The starting design is a 79-residue minibinder that lays two helices against its target, superoxide dismutase.

Target: MNEHYKFSNSPLPYAYDAMEPYIDEKTMWLHHDRHLQTYIDDLNDALAKYPQFQSWSLETLLGNIPRLPQDIQTDVKNNAGGVFNHRFYFENLLNPAPAQPTGQLKEAINKKYGNYQRFKEQFKEEASSVFGSGYAWLVVDDDGQLKIITTKNQDTPVPLEMCPVLNIDVWEHAYYLKHYNLRDDYIDDWFQVVNWDNANDNYEKCL

Starting binder: MLTEEEKRHVLLDVIGEAFELMRENGVDAAYAYLFLFEAEEALARGGDDLDEIFERYARRYAPDVEEEIMRLLREARSR

A model of the two together, with the target as the first chain:
Amino acid sequence: MNEHYKFSNSPLPYAYDAMEPYIDEKTMWLHHDRHLQTYIDDLNDALAKYPQFQSWSLETLLGNIPRLPQDIQTDVKNNAGGVFNHRFYFENLLNPAPAQPTGQLKEAINKKYGNYQRFKEQFKEEASSVFGSGYAWLVVDDDGQLKIITTKNQDTPVPLEMCPVLNIDVWEHAYYLKHYNLRDDYIDDWFQVVNWDNANDNYEKCL
Amino acid sequence: MLTEEEKRHVLLDVIGEAFELMRENGVDAAYAYLFLFEAEEALARGGDDLDEIFERYARRYAPDVEEEIMRLLREARSR
Repeated sequence: MNEHYKFSNSPLPYAYDAMEPYIDEKTMWLHHDRHLQTYIDDLNDALAKYPQFQSWSLETLLGNIPRLPQDIQTDVKNNAGGVFNHRFYFENLLNPAPAQPTGQLKEAINKKYGNYQRFKEQFKEEASSVFGSGYAWLVVDDDGQLKIITTKNQDTPVPLEMCPVLNIDVWEHAYYLKHYNLRDDYIDDWFQVVNWDNANDNYEKCL
Repeated sequence: MLTEEEKRHVLLDVIGEAFELMRENGVDAAYAYLFLFEAEEALARGGDDLDEIFERYARRYAPDVEEEIMRLLREARSR
């Protein structure tokens, strides 16, 4: 996936039905090809007239919003956030997936939360508690510790200097076609398709 | 007395209810999804164009339930 303007929507590394029966094929197709694509198009539009910022990566854009021209700050924050969050979300899906965390991440989860089941309960509670649209994240904080955080809308951990390990998208568009208002059922299904090997790779990059 | 976040949550629920009405009335999943996406994004930006979005999609794709969809939004805004 390209990290600079002009951003493009790279194909998913799996078929649209790969996450069935946990995430439905039509949601995956719409979420990736329509929703993520719109964020990409709108991000490119915001950056189009400012060549001096077209060499900035997503992370650089998100970490430096106040340095951008005022007329694009909101658009870049929202659309670069949308691109970052959705790319991260799709990269952490796999089916069949490992049944639990792997590698050093498994050890860190056990140390912080006691065991995987207790982690799932806390993560699900946080994801369920997102008031409105947003994400729940597993991150590594400034002290090198695992932490569960939530973000509103398309906000990201990047400007908080928290290193992301895993996220779940709890905007209605992520689950409403299959689950309607039953967010908790979606979260349960999502746990079945977490790519714990990729999450461990992300965790190791945060160390 | 609803906080601003609680008002947004009420409007988000209404977006979901309008989606359900559209689906129940035969609106194709792709168009109902586009409504959901566009309405959620408008609400995230403050909701100023939310009425136009509801009206446009209901009139275009779900005219038989347009009044019901618009009533949901009006009732939500009245808190």

All structures and binding effects here are computed, so experiments might show something different. Binder helix 1 runs from the target loop at F131 and G132 past E172 to Y176 and Y180. Helix 2 follows the helical target stretch from K26 to Y39 and also reaches W171, E172 and H173.

Step 1 is Y33Q, on helix 2, where the tyrosine rests against target L30 and H173. My read on the prediction is a probable gain in affinity. Q33 keeps L30 and hydrogen-bonds to target H35 and the H173 backbone, while binder F37 and A44 pick up contacts. A slimmer, flexible amide seems to suit these polar partners better than the ring. Y33Q is carried forward.

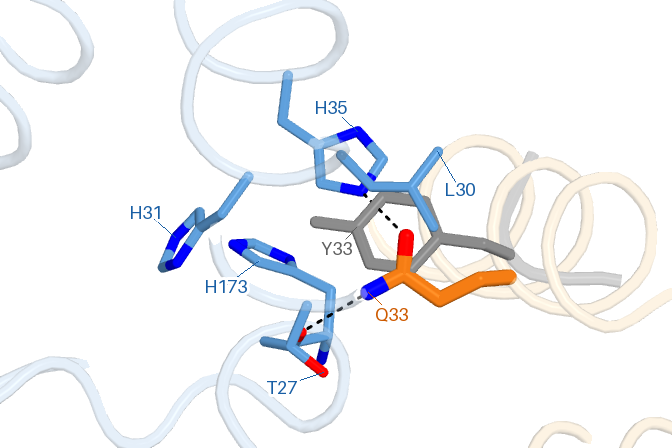
Y33Q beside target L30, H35 and H173, with the old side chain gray, the new one orange and target residues blue. The close-ups each come from a single predicted structure, whose polar contacts are dashed; the text counts only contacts that most of the models share.

Step 2 is F37H, a turn further along, where the phenylalanine sits among target H35, T38, Y39 and H173. Set against the running best, the variant's predicted affinity comes out far behind. No reliable bound arrangement emerges, but histidine is plausibly too small and polar for this pocket. F37 stays.

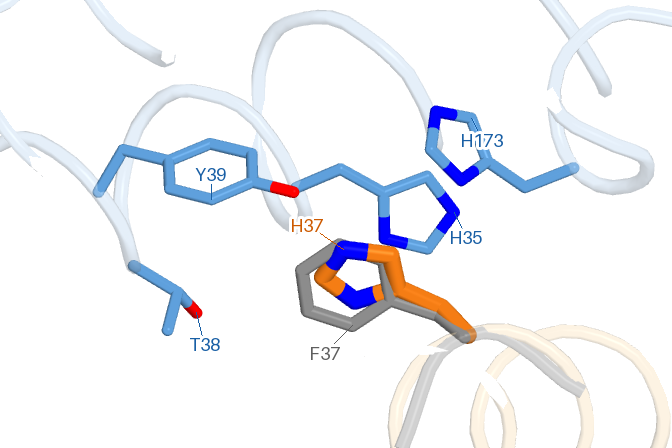
F37H among target H35, T38, Y39 and H173.

Step 3, E5K, reverses a charge early in helix 1, where the glutamate touches target F131. Modelled binding is far weaker than that of the running best, and the binder's placement becomes uncertain. E5 forms a salt bridge with target K152 in the starting design, so repulsion between lysines is a possible cause. I keep E5.

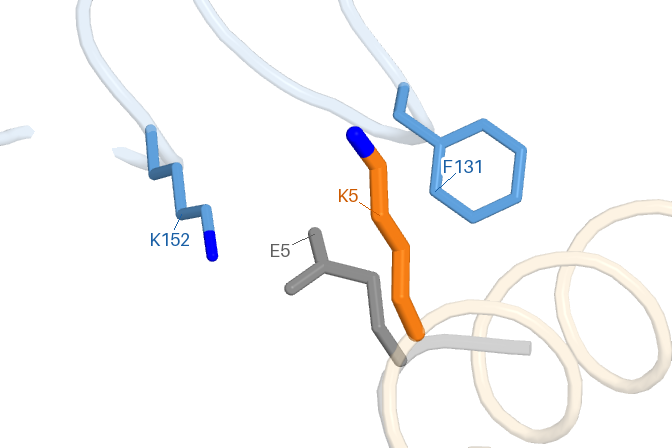
E5K overlaid on the earlier pose, near target F131 and K152.

Step 4 is E40K. This helix 2 glutamate lies against target W171, E172 and H173, hydrogen-bonding to H173 and to the backbone of both E172 and H173, despite sharing E172's charge. With lysine, the binder is expected to grip far more loosely than the running best. There are no trustworthy new contacts to inspect. Those hydrogen bonds probably matter more than relief from charge repulsion, and the change is dropped.

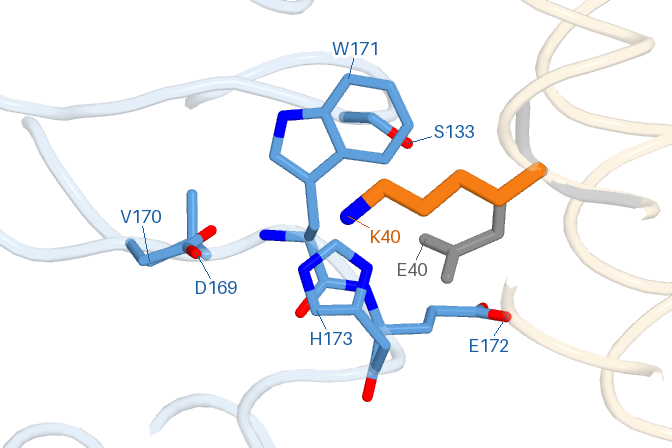
E40K overlaid on the earlier pose, with target W171, E172 and H173.

Step 5, E40R, replaces the same hydrogen-bonding glutamate with arginine. What it produces in the prediction is far weaker binding, with no settled placement. Arginine donates hydrogen bonds readily but presumably cannot stand in for a carboxylate that accepts them. E40 remains.

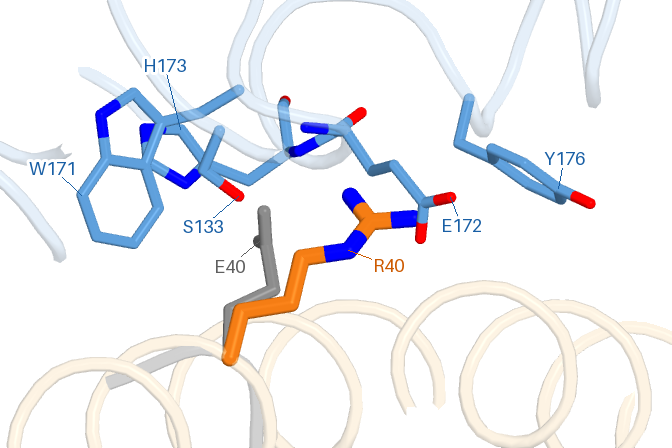
E40R overlaid on the earlier pose, with target W171, E172, H173 and Y176.

Step 6, E40I, offers target W171, E172 and H173 a hydrocarbon in place of that glutamate. I read the computed result as a large probable loss in affinity. Again the pose is unresolved. Since neutral and positive replacements both fail, the likely common cause is losing the carboxylate's hydrogen bonds. I retain E40.

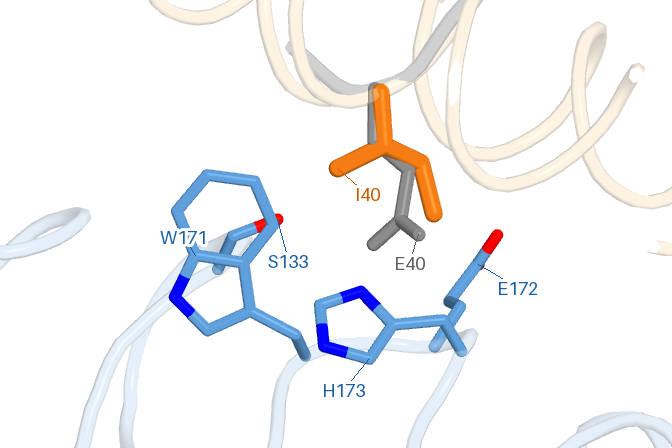
E40I overlaid on the earlier pose, with target S133, W171, E172 and H173.

Step 7 is G16S, on helix 1, where glycine only grazes target E172 and Y176. Predicted affinity comes out about even with the running best. S16 hydrogen-bonds to E172 and meets Y176, while binder E40 loses its packing against target H173. The new bond may merely repay the cost of shedding water. G16 stays in the running best.

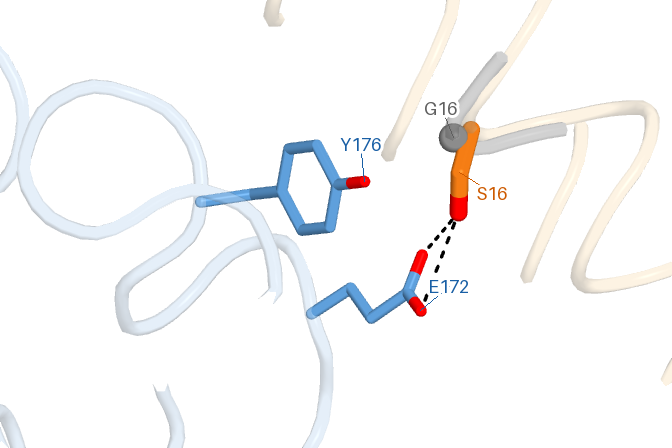
G16S facing target E172 and Y176.

Step 8, F19Y, adds a hydroxyl to the helix 1 ring that leans on target Y176 and L177. This variant's computed binding is far weaker than that of the running best. Without a dependable pose, I can only suggest that the hydroxyl crowds the site or is buried without a partner. F19 is kept.

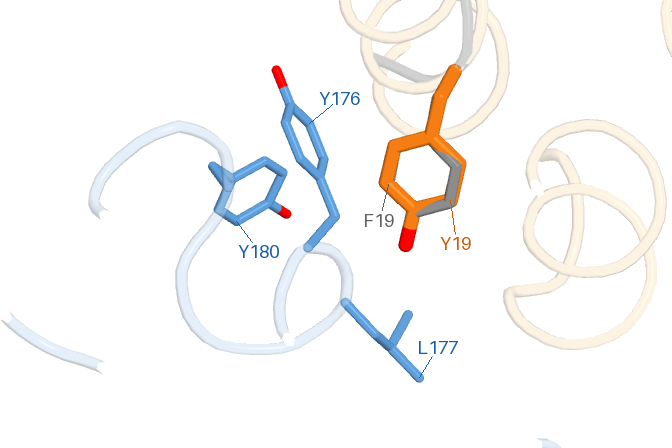
F19Y overlaid on the earlier pose, beside target Y176, L177 and Y180.

Step 9 is E41F, on helix 2, where the glutamate hydrogen-bonds to target Y39 and contacts both it and W171. Once the change is made, the binder is predicted to grip more tightly than the running best. F41 lies against target T38 and Y39, and its broad nonpolar face apparently outweighs the lost hydrogen bond. E41F joins Y33Q.

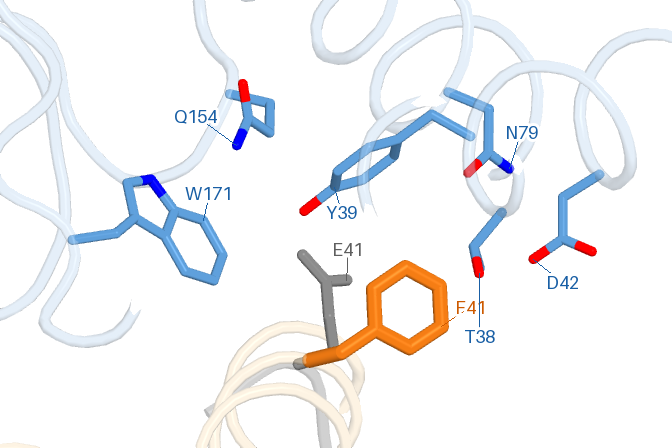
E41F with target T38, Y39 and W171.

Step 10 is H9R, at the helix 1 histidine resting on target F131. The modelled result is far weaker binding, with no clear docking position. A compact ring may fit against F131 better than a long cation, particularly with binder R8 next door. H9 stays.

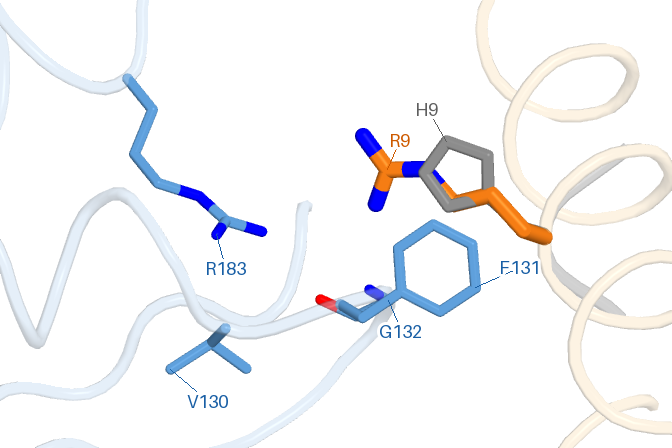
H9R overlaid on the earlier pose, near target F131, G132 and R183.

Step 11 is I15Y, at a helix 1 residue that just brushes target E172. My read on the prediction is a large probable loss in affinity. No convincing pose emerges, and so marginal a contact does not explain the drop. The bulky ring might disturb the binder's own packing. I15 is retained.

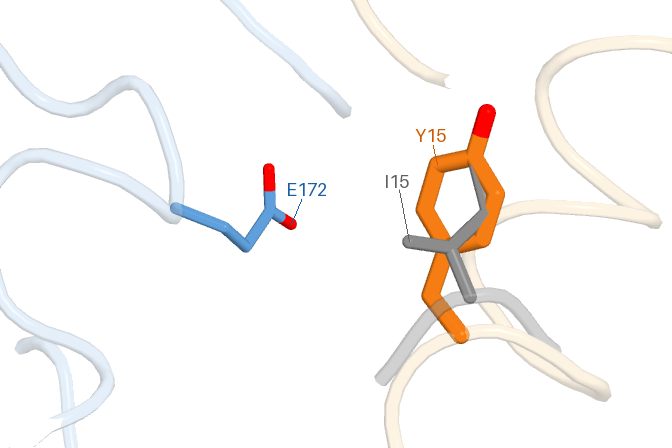
I15Y near target E172.

Step 12 is A30V, early in helix 2, where alanine hardly reaches target W29 and L30. Against the running best, computed affinity comes out ahead. V30 meets target K26 and W29, probably filling spare space. Contacts also shift elsewhere: binder R8 gains hydrogen bonds to the target backbone at F131 and S133, while E5, A29 and E40 lose contacts, so the benefit may not be wholly local. A30V is carried forward.

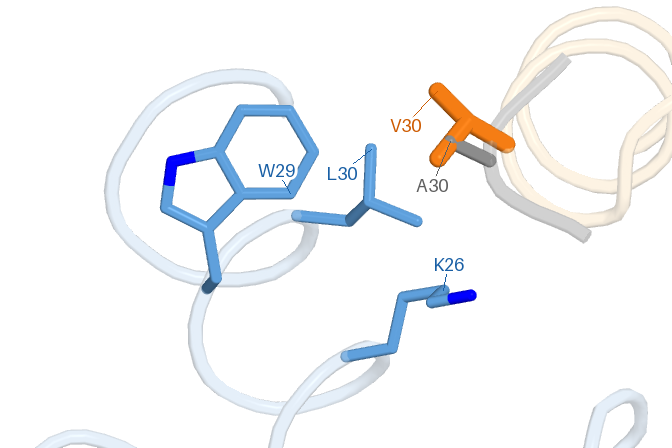
A30V beside target K26, W29 and L30.

Step 13, G16L, returns to the helix 1 glycine, now only skimming target Y176. Predicted binding is stronger than that of the running best. L16 nestles against target E172 and Y176. Binder E5 regains target F131, L12 regains E172 and E20 hydrogen-bonds to Y176, while R8 gives up its recent contacts. Leucine likely fills a gap that serine is too short and polar to close. I keep G16L.

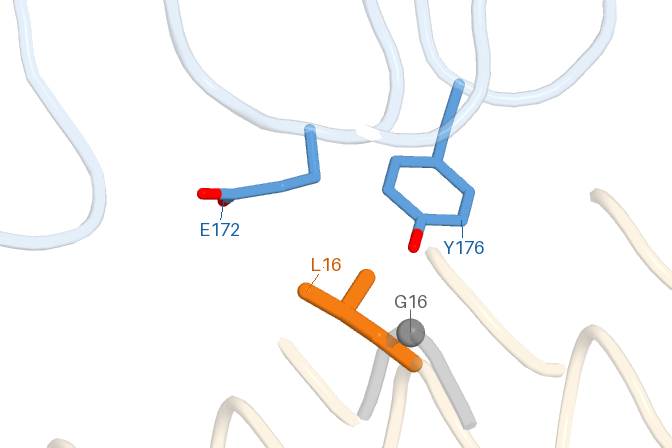
G16L facing target E172 and Y176.

Step 14, V30L, lengthens the valine that now rests on target W29. The binder is expected to grip more loosely than the running best. The leucine touches target W29 and L30, and binder A29 reaches target K26, so the added contacts do not explain the loss. Perhaps leucine overfills a space that valine fits. V30 stays.

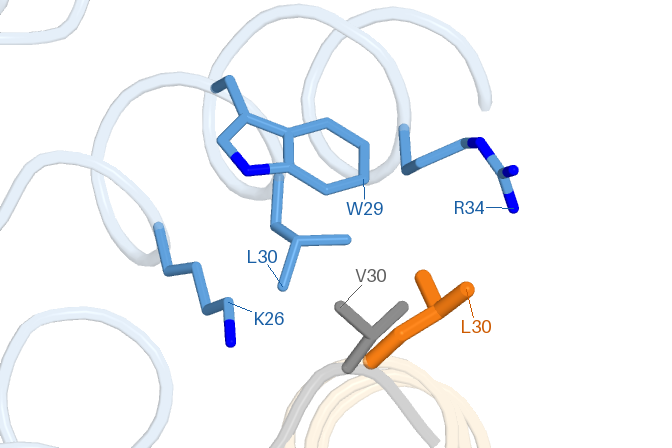
V30L with target K26, W29, L30 and R34.

Step 15 is F19M, at the ring now bordered by target Y176, L177 and Y180. It produces far weaker modelled binding. M19 makes only glancing contact with Y176 and L177 and loses Y180. Together with F19Y, this suggests a need for a flat, wholly nonpolar ring. F19 remains.

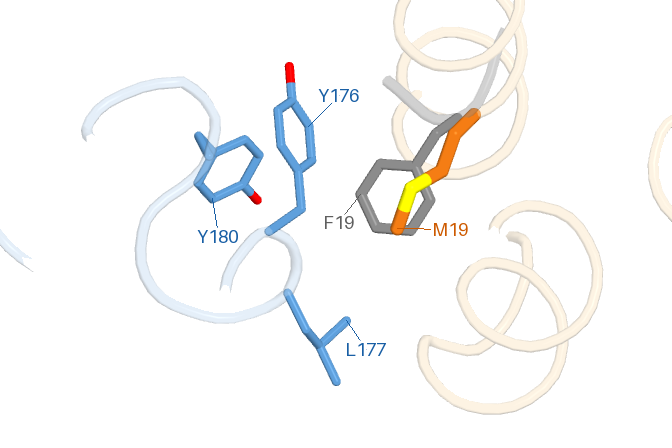
F19M beside target Y176, L177 and Y180.

The best design overall comes from step 13 and carries G16L, A30V, Y33Q and E41F. It is predicted to bind far better than the start, with a confidently modelled interface.

Final binder: MLTEEEKRHVLLDVILEAFELMRENGVDAVYAQLFLFEAEFALARGGDDLDEIFERYARRYAPDVEEEIMRLLREARSR

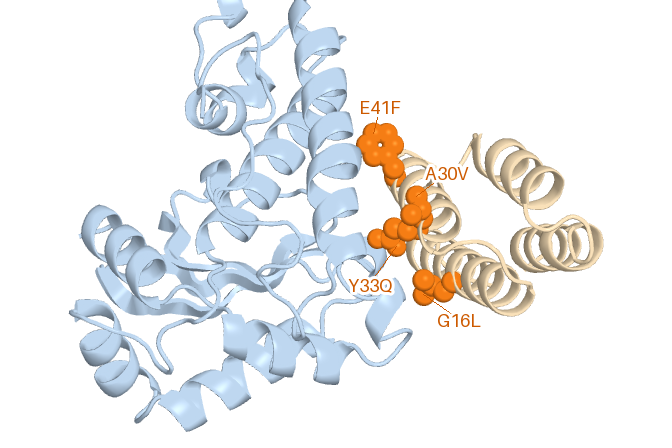
The final complex, with the target pale blue, the binder pale orange and the side chains from G16L, A30V, Y33Q and E41F as orange spheres.

Against this target, the predictions favor close nonpolar packing around a few specific hydrogen bonds. On binder helix 1, that means E5 and H9 against target F131, leucine at 16 against E172 and Y176, and phenylalanine at 19 beside Y176, L177 and Y180. On helix 2, they favor a compact valine at 30 against target W29 and phenylalanines at 37 and 41 along T38 and Y39. The polar anchors are binder Q33, bonded to the target H173 backbone, and E40, bonded to H173 and the backbone at E172 and H173.

They disfavor positive replacements at binder positions 5, 9 and 40, and removing E40's carboxylate even though it sits near a like charge. They also argue against histidine at 37, tyrosine or methionine at 19, tyrosine at 15 and leucine at 30.